Walking a minibinder across the surface of FemA

The target is the aminoacyltransferase FemA from Bacillales, shown here as a stretch of chain that may be one domain of it, and the binder is a 76-residue minibinder.

Target sequence: MLKLAYIDLENLLEKQKEKTVSLYQALKEAEQKLQENPNSKKSKTKHQQVKQQLEKQEKKLAETEQLIETDGTILDLAAALYIYNEHEMYYLSSGSNPKYNAYMGAYRLQWEMIKFAKEHHIDRYNFYGITGDFSDGAEDAGV

Starting binder sequence: QNFYILPEEDEDGNLVLRGYLADSGEPDEDDEDLIPDFSSFISFLLAVDKAEKGEEDDEEVLELAKEFLSKHVRIV

This is the structural model for those sequences.
């Protein structure tokens, strides 16, 4: 069974725009609360936090737009070959594009296939041959 | 050796992952000690399950799991 992880950057961009609008609204509210209570340390801290979140979000949105222009809207992230029976699912072979590792395609394949094994009552999932690929990827996804 | 994961559910419907090391072909299910090299991966997968169910927590790993889900990666 061959599986491919891909991302639709137009869909990602749409979600990023929605979050950006939400953060603009949150910044406006935080600014109003700061004007009402200019000496409140809580209001100053909240305002700064929302402002930083918005700046980070705007960078993500710009990076996605640039990537759409250079690489297109559909990016192939990772592929894997699986063999299974009623007792064991085996991760036989895989490949990923290092340029797109920030989207964690290989992690998504593993997560979906572990869920597949649970839903299909496969007794165990074997990670043989892939241990190094997953050790630190979760931290990179947080950028 | 092989690293095996047993995907299970608890009484409340939460994902449970038990990990162990065994030789090829015959995993010893009684030897359920977590393998240190995989412990962060298992913790991340459990956090992804919690985030998909809409759980709220101050844990950093849960925030990473929410960001992972927000990327809308698809499988074919």
């Amino acid at each position: 069974m061959l599986k491919l992880a891909y991302i639709d950057l137009e869909n990602l961009l749409e979600k990023q725009k929605e979050k950006t609008v939400s953060l603009y609204q949150a910044l406006k509210e935080a600014e109003q609360k700061l004007q009402e209570n200019p000496n409140s340390k809580k209001s100053k801290t909240k305002h700064q936090q929302v402002k930083q979140q918005l700046e980070k979000q705007e960078k993500k949105l710009a990076e996605t737009e640039q990537l759409i222009e250079t690489d297109g809207t559909i990016l192939d992230l990772a592929a894997a070959l699986y063999i299974y029976n009623e007792h064991e699912m085996y991760y036989l072979s895989s490949g990923s594009n290092p340029k797109y590792n920030a989207y964690m395609g290989a992690y998504r394949l593993q997560w979906e296939m572990i869920k597949f094994a649970k839903e299909h009552h496969i007794d165990r999932y074997n990670f043989y041959g892939i241990t190094g690929d997953f050790s630190d990827g979760a931290e990179d996804a947080g950028v | 050796q092989n690293f095996y994961i047993l995907p299970e559910e608890d009484e409340d419907g939460n994902l449970v992952l038990r990990g162990y090391l065994a030789d090829s072909g015959e995993p010893d299910e009684d030897d359920e000690d977590l393998i240190p090299d995989f412990s962060s991966f298992i913790s991340f997968l459990l956090a992804v399950d919690k985030a998909e169910k809409g759980e709220e927590d101050d844990e950093e790993v849960l925030e990473l799991a929410k960001e992972f889900l927000s990327k809308h990666v698809r499988i074919v």

Effects on binding were predicted by scoring interfaces that were themselves generated by a model, so structures and outcomes alike are computed, not measured, and whether any of these designs really binds is unknown.

The first round made one substitution in the binder's first strand, Phe3 to Tyr. Once it was made, the interaction with the target was predicted to be undermined, and the starting design stayed the running best. Phe3 had paired backbone to backbone with the target's Phe127 and rested its ring on that same residue. The variant's interface could not be modelled reliably, so the contacts do not explain why one added hydroxyl should matter.

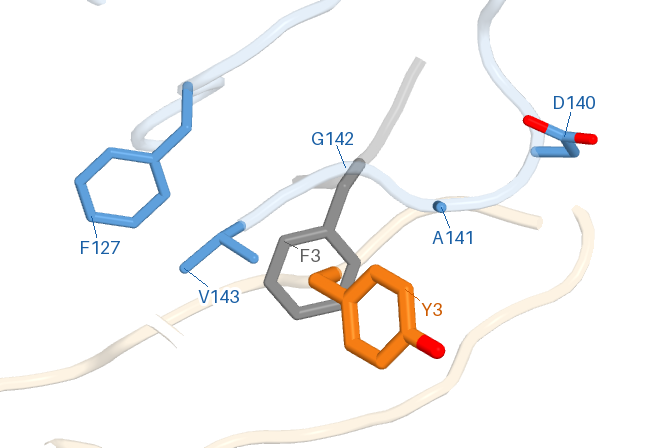
Binder substitution Phe3 to Tyr near target residues Phe127 and Ala141 to Val143, with the old side chain gray, the new one orange and the target's residues blue. Dashes in these pictures mark polar contacts in a single prediction; the text counts only contacts that most of the models share.

The next round combined four binder substitutions: Phe3 to Leu, Glu9 to Val, Glu29 to Leu and Lys71 to Arg. With all four in place, the target was predicted to be engaged worse than by the running best, which was kept. Glu9, in strand 1, had formed a salt bridge with the target's Lys118, and Lys71, in the loop after helix 2, had touched Tyr103 and Ala141; Glu29 had no steady contact. Valine carries no charge to offer Lys118, which may have contributed, but the variant had no trustworthy pose and the four effects cannot be separated.

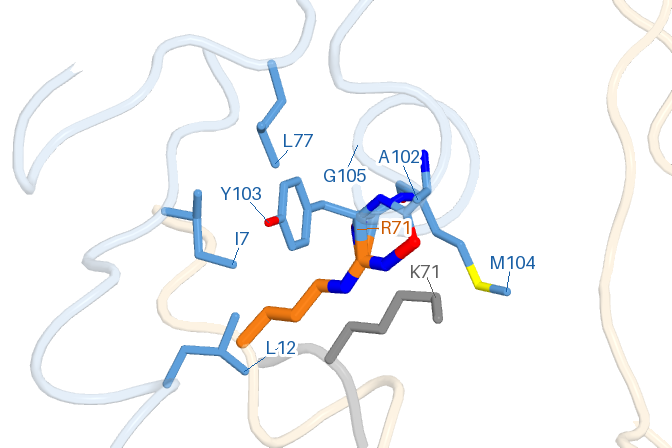
Binder substitution Lys71 to Arg, with target residues including Ile7, Leu77, Tyr103 and Met104.

Then came Tyr4 to Ser, Glu9 to Met, Glu67 to Asn and Val73 to Trp, all in the binder. Here is what the set did: predicted affinity went down, and the running best did not change. Tyr4 had lain against the target's Glu88, Arg124 and Asn126; Glu9 and Glu67 had made salt bridges with Lys118 and Lys60; Val73, in strand 3, had packed against Leu77 and Arg108. Both glutamates gave way to uncharged residues facing lysines, a plausible cost, though again the model settled on no dependable interface and no single substitution can be blamed.

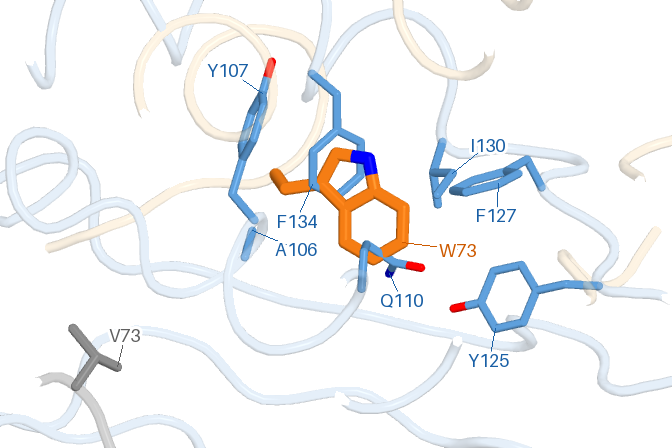
Binder substitution Val73 to Trp, laid onto the earlier design's pose, with target residues including Tyr107, Gln110, Phe127 and Phe134.

The following round changed one residue in strand 3, Arg74 to Ser. Taken on its own, this substitution was predicted to favor binding, and the serine version became the running best. Arg74 had paired backbone to backbone with the target's Tyr6 and packed against it, and Ser74 did exactly the same. The pairing evidently did not need the arginine side chain, but unchanged contacts leave the gain itself unexplained.

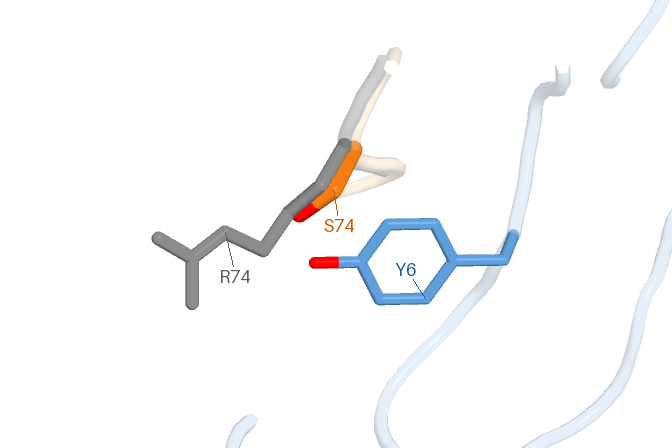
Binder substitution Arg74 to Ser beside target residue Tyr6.

Next, Phe41 to Met in helix 1 was paired with Ser74 to Arg, which restored the original residue at 74. Once both were made, the interaction with the target was predicted to be severely undermined, so Phe41 and Ser74 stayed. Phe41 had packed against the target's Tyr107 and Phe127. Methionine is nonpolar too but lacks the aromatic ring, which may have weakened this aromatic patch; with no reliable pose for the variant, that remains a guess.

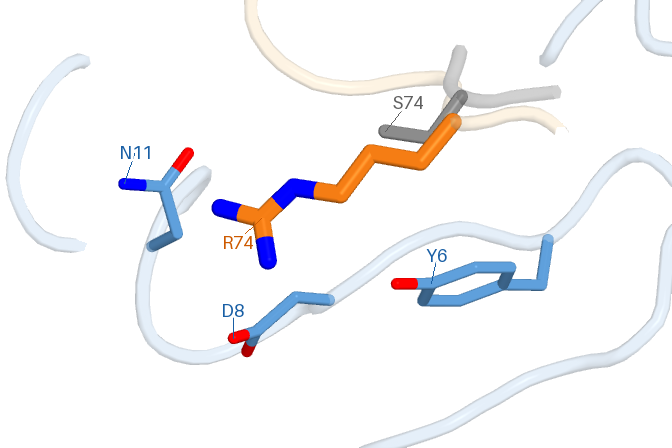
Binder substitution Ser74 to Arg, with target residues Tyr6, Asp8 and Asn11.

Four binder substitutions followed: Glu26 to Asp, Phe41 to Ala, Glu67 to Asp and Val76 to Ala. With them in place, the target was predicted to be engaged far worse than by the running best, which stood. Glu26 had no steady contact, and Glu67 had bridged to Lys60. Val76, near the binder's end, had paired with the backbone of Leu4 and packed against Leu4 and Tyr6. Alanine at 41 removes most of a large nonpolar side chain from Tyr107 and Phe127, a likely contributor, but the pose was too uncertain to assign the loss.

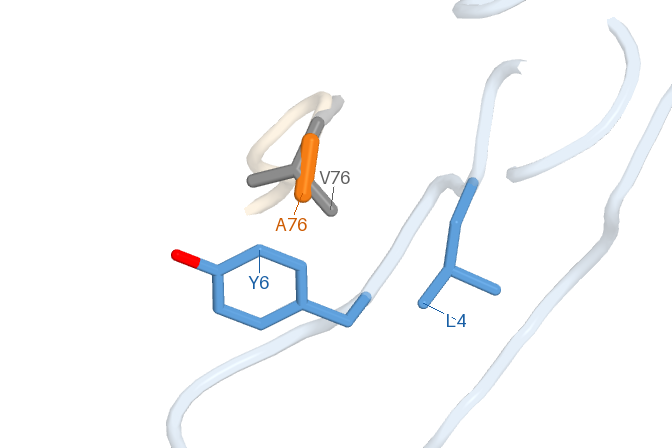
Binder substitution Val76 to Ala beside target residues Leu4 and Tyr6.

Strand 1 was revisited with Phe3 to Tyr and Ile5 to Val together. Here is what the pair did to the binder: predicted affinity dropped sharply, and neither was carried forward. In the running best, Phe3 bonded through its backbone to the target's Phe127 and Tyr128 and packed against Tyr128, while Ile5 bonded through its backbone to Tyr125. Both new residues resemble the old ones, and the variant's placement was unreliable, so the contacts offer no explanation.

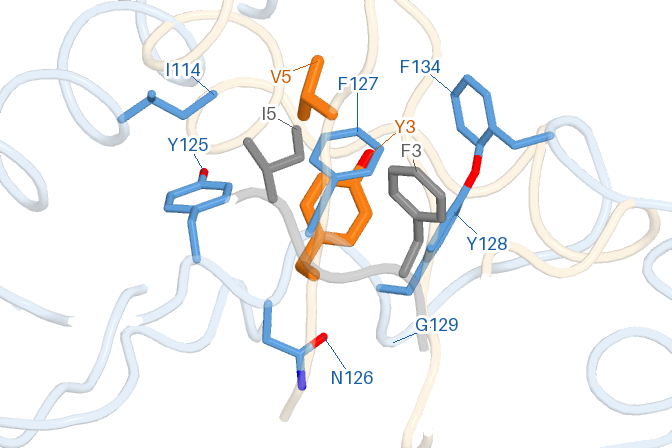
Binder substitutions Phe3 to Tyr and Ile5 to Val, laid onto the earlier design's pose, with target residues including Tyr125, Phe127, Tyr128 and Phe134.

Leu45 to Met, in helix 1, was then combined with a second trial of Val76 to Ala. Taken together, they were predicted to be about neutral for binding, and the running best was left as it was. Leu45 had packed against the target's Trp111; Met45 kept that contact and added Tyr107. Ala76 kept its backbone pairing with Leu4 and its touch on Tyr6 but lost side-chain packing on Leu4. A small gain at one position may have offset a small loss at the other.

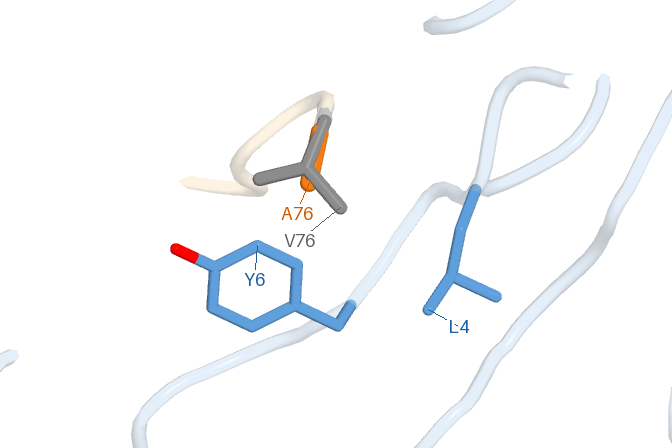
Binder substitution Val76 to Ala with target residues Leu4 and Tyr6.

The next round joined Pro7 to Ile, in strand 1, with Phe41 to Met. Once they were made, the interaction with the target was predicted to be strengthened, and both were carried forward. Pro7 had touched only Lys118. Ile7 packed against Ile114, Lys118 and Asp123, and paired backbone to backbone with Asp123. Met41 kept Tyr107 and Phe127 and added Gln110. The binder also shifted on the target, trading Glu67's salt bridge with Lys60 for one between Glu63 and Lys19. The wider nonpolar contact of isoleucine probably helped, though the two substitutions were not tested apart.

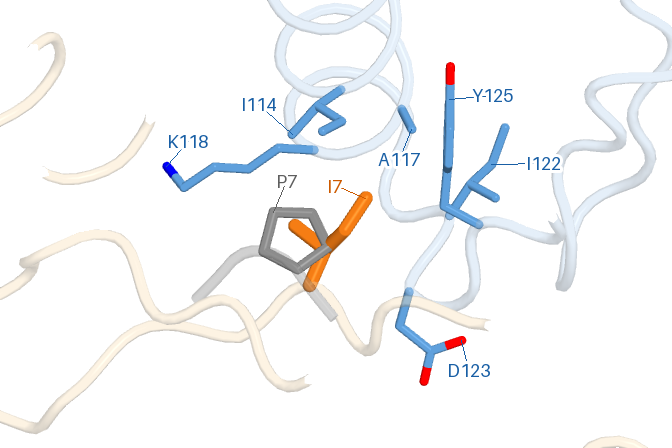
Binder substitution Pro7 to Ile, with target residues including Ile114, Lys118, Asp123 and Tyr125.

A single substitution came next, Val73 to Glu in strand 3. With it in place, the target was predicted to be engaged worse than by the running best, so valine was kept. Val73 had packed against the target's Ile7, Leu77 and Arg108, with a backbone hydrogen bond to Arg108. Glu73 touched only Tyr6, and neighboring His72 lost its own contacts with Ile7 and Asp8. A charged side chain is a poor partner for nonpolar Ile7 and Leu77, which probably explains much of the loss.

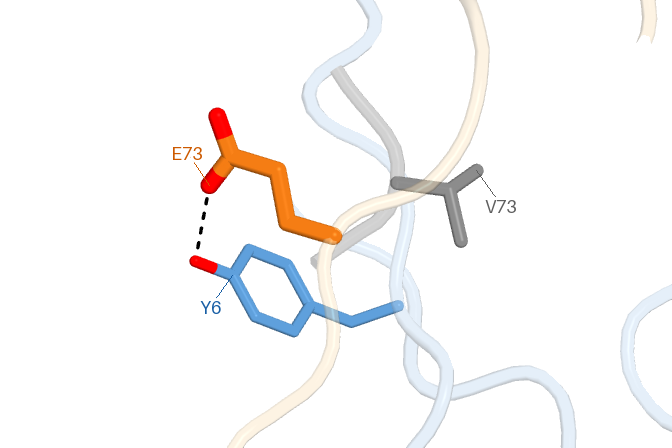
Binder substitution Val73 to Glu near target residue Tyr6, with the old binder laid onto the new pose.

Four binder substitutions were then made at once: Phe3 to Tyr, Ile35 to Pro, Ser74 to Arg and Ile75 to Glu. Here is what they did as a set: predicted affinity rose, and all four joined the running best. Tyr3 kept its pairing with the target's Phe127 and also packed against Phe134. Pro35 gave up a glancing contact with Ile130, while nearby Asp37 gained a side-chain hydrogen bond to the backbone of Phe134, despite sitting near the like-charged Asp133. Arg74's backbone pairing moved from Tyr6 to Leu4. Ile75 had covered Lys3, Ala5, Arg108, Leu109 and Glu112; Glu75 packed on Met1 and Lys3 instead. Its charge is opposite to that of Lys3, which may have helped, but the set hides each member's share.

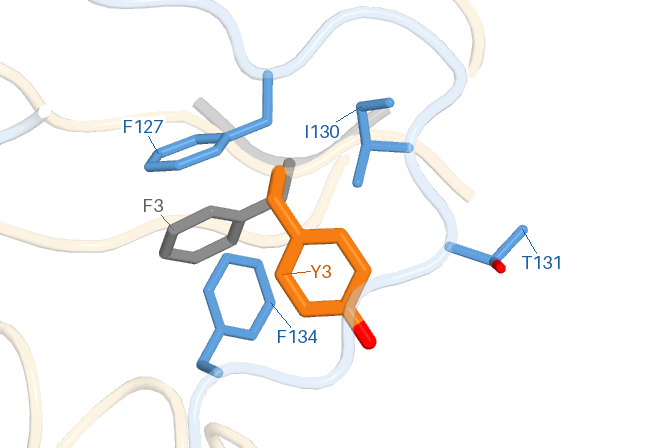
Binder substitution Phe3 to Tyr, with target residues Phe127, Ile130, Thr131 and Phe134.

Ile5 to Trp and His72 to Leu were tried together. Taken as a pair, they were predicted to disfavor binding, and neither was kept. Trp5 held the backbone pairing with the target's Tyr125 and the packing on Phe127, and added Ile114 and Tyr125. Leu72 kept everything His72 had with Tyr6. Yet Tyr3 lost Phe134 and Leu15 lost Lys118. Tryptophan's bulk may have disturbed its neighbors, although the contacts gained make this explanation tentative.

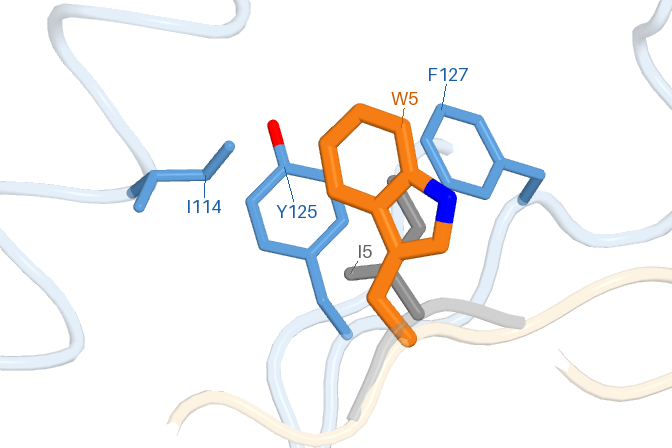
Binder substitution Ile5 to Trp, with target residues Ile114, Tyr125 and Phe127.

Leu64 to Ile, in helix 2, was paired with Arg74 to Tyr. Once both were made, the interaction with the target was predicted to be preserved about as in the running best, which was retained. Leu64 had only brushed Ala141, and Ile64 touched nothing steadily. Tyr74 kept Arg74's backbone pairing with Leu4 and its packing on Leu4 and Tyr6. Contacts so alike, despite the change in charge and shape, fit a neutral result.

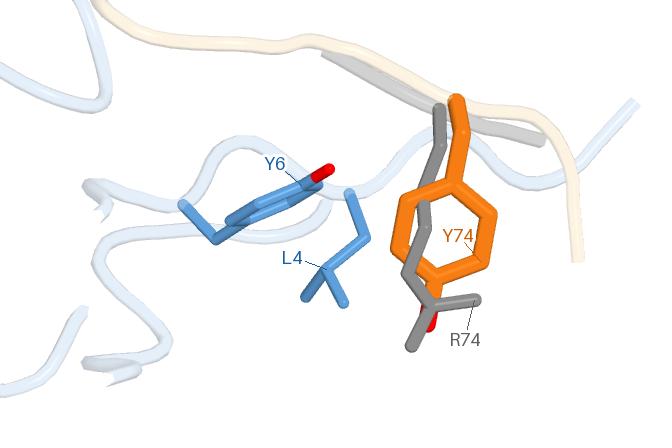
Binder substitution Arg74 to Tyr beside target residues Leu4 and Tyr6.

The round after that combined Glu9 to Ser, Glu52 to Asn, Glu60 to Ala and Phe68 to Met. With these in place, the target was predicted to be engaged far worse than by the running best, and none was adopted. Glu9 and Glu52 had made salt bridges with the target's Lys118 and Lys115; Glu60 had lightly touched Lys56; Phe68, in helix 2, had packed against Met104, Tyr107, Arg108 and Trp111. Removing three negative charges that faced lysines is a likely part of the damage, but without a dependable pose the shares stay unknown.

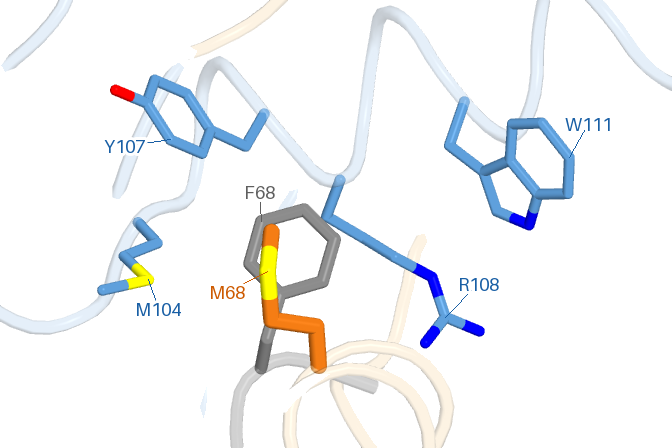
Binder substitution Phe68 to Met, with target residues Met104, Tyr107, Arg108 and Trp111.

Tyr4 to Arg was then tested alone in strand 1. Here is what it did to the binder: predicted affinity stayed about the same, and tyrosine was kept. Tyr4 had packed against the target's Arg124 and Asn126. Arg4 kept Asn126 and formed a salt bridge with Glu88, but placed its positive charge close to that of Arg124. Attraction to one and repulsion from the other may roughly have cancelled.

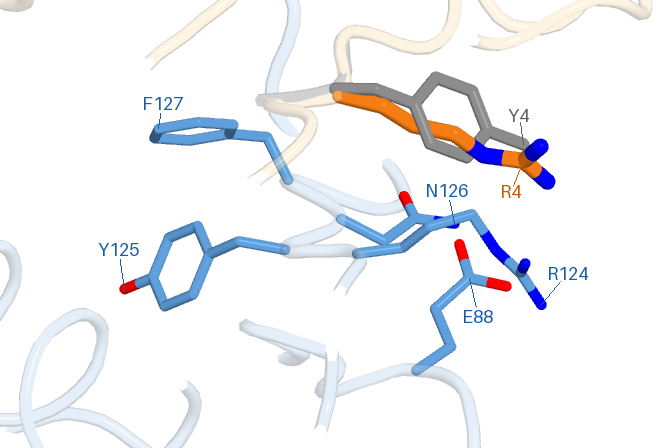
Binder substitution Tyr4 to Arg, with target residues including Glu88, Arg124 and Asn126.

Leu45 to Phe and Lys71 to Ala came next. Taken together, they were predicted to favor binding, and both entered the running best. Leu45 had touched only the target's Trp111; Phe45 reached Tyr107, Gln110, Trp111 and Ile114. Ala71 gave up Ile7, Leu77 and Tyr103 but kept its backbone hydrogen bond to Arg108 and some packing there. Phenylalanine's larger aromatic surface is the more obvious source of the gain, though the pair was never split.

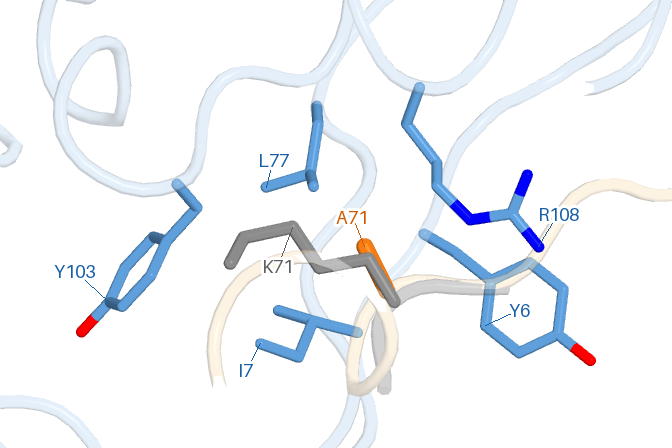
Binder substitution Lys71 to Ala, with target residues Tyr6, Ile7, Leu77, Tyr103 and Arg108.

Position 3 was then returned to its original residue, Tyr3 to Phe, alongside Glu26 to Val. Once these were made, the interaction with the target was predicted to be preserved about as in the running best, which stayed as it was. Phe3 kept the pairing with Phe127 and the packing on Phe127, Gly132 and Phe134. Val26 lost only a faint touch on Arg124. The shared aromatic ring appears to matter more here than the hydroxyl.

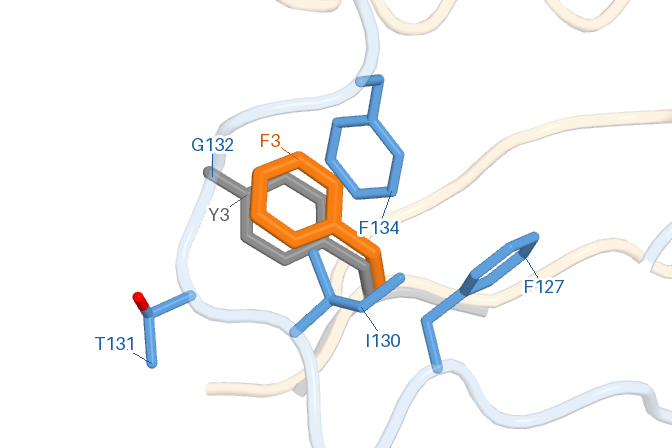
Binder substitution Tyr3 to Phe, with target residues including Phe127, Gly132 and Phe134.

Another round made four substitutions: Glu26 to Gln, Lys66 to Leu, Phe68 to Arg and Ala71 to Gly. With them in place, the target was predicted to be engaged worse than by the running best, and none was kept. Arg68 held only Met104, losing the Tyr107, Arg108 and Trp111 contacts of Phe68. Gly71 kept the backbone hydrogen bond to Arg108 but not the packing. Gln26 and Leu66 lost only faint touches. Replacing a nonpolar ring with a positive charge near Arg108 probably hurt, though the other substitutions may have contributed.

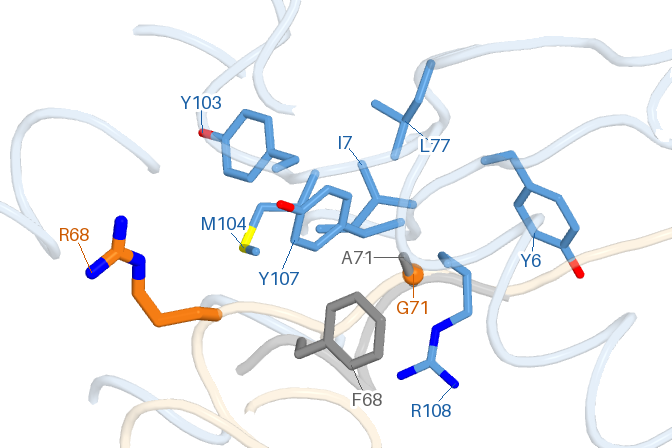
Binder substitutions Phe68 to Arg and Ala71 to Gly, with target residues including Met104, Tyr107, Arg108 and Leu77.

The overall best was therefore the design that came out of the Leu45 to Phe and Lys71 to Ala round, predicted to be far better than the start. It differs from the starting binder by Phe3 to Tyr, Pro7 to Ile, Ile35 to Pro, Phe41 to Met, Leu45 to Phe, Lys71 to Ala and Ile75 to Glu; position 74 is arginine again.

Final binder sequence: QNYYILIEEDEDGNLVLRGYLADSGEPDEDDEDLPPDFSSMISFFLAVDKAEKGEEDDEEVLELAKEFLSAHVREV

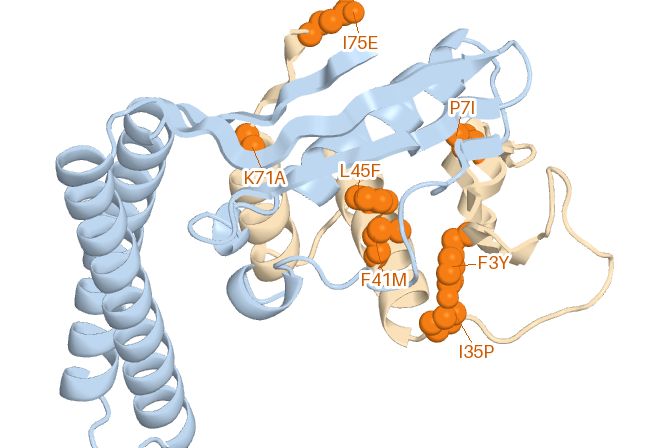
The whole final complex, with the target in pale blue, the binder in pale orange and the side chains that differ from the start as orange spheres.

What this target wants, as far as the predictions go, is a binder that combines strand pairing, a nonpolar center and well-placed negative charges. In strand 1, the modelled backbone pairing at positions 3, 5 and 7 meets the target's Phe127, Tyr125 and Asp123. The predictions favor an aromatic residue at 3, with phenylalanine and tyrosine about equal in the final setting, even though tyrosine fared badly in earlier ones. Isoleucine is the safest choice at 5, since valine and tryptophan both appeared in losing combinations. Isoleucine also looks good at 7, while position 4 tolerated either tyrosine or arginine.

Helix 1 and helix 2 cover the patch around Tyr107, Trp111 and Phe127. Large nonpolar side chains suit it: phenylalanine at 45 and 68, and methionine at 41, which did well beside Ile7 but badly in an earlier background. Alanine at 41 and arginine at 68 are best avoided, though each was tested only in company. Position 71 seems to need little side chain, as alanine sat in a winning pair.

In strand 3, a modest nonpolar residue such as valine is favored at 73, where glutamate alone was predicted to weaken binding. Position 74 accepts several side chains because its backbone does the pairing. Glutamate at 75 can face Lys3. Finally, the target's lysines reward negative charge: keeping glutamate at 9, 52 and 67, opposite Lys118, Lys115 and Lys60, is the cautious choice, since every combination that neutralized any of them was predicted to be worse.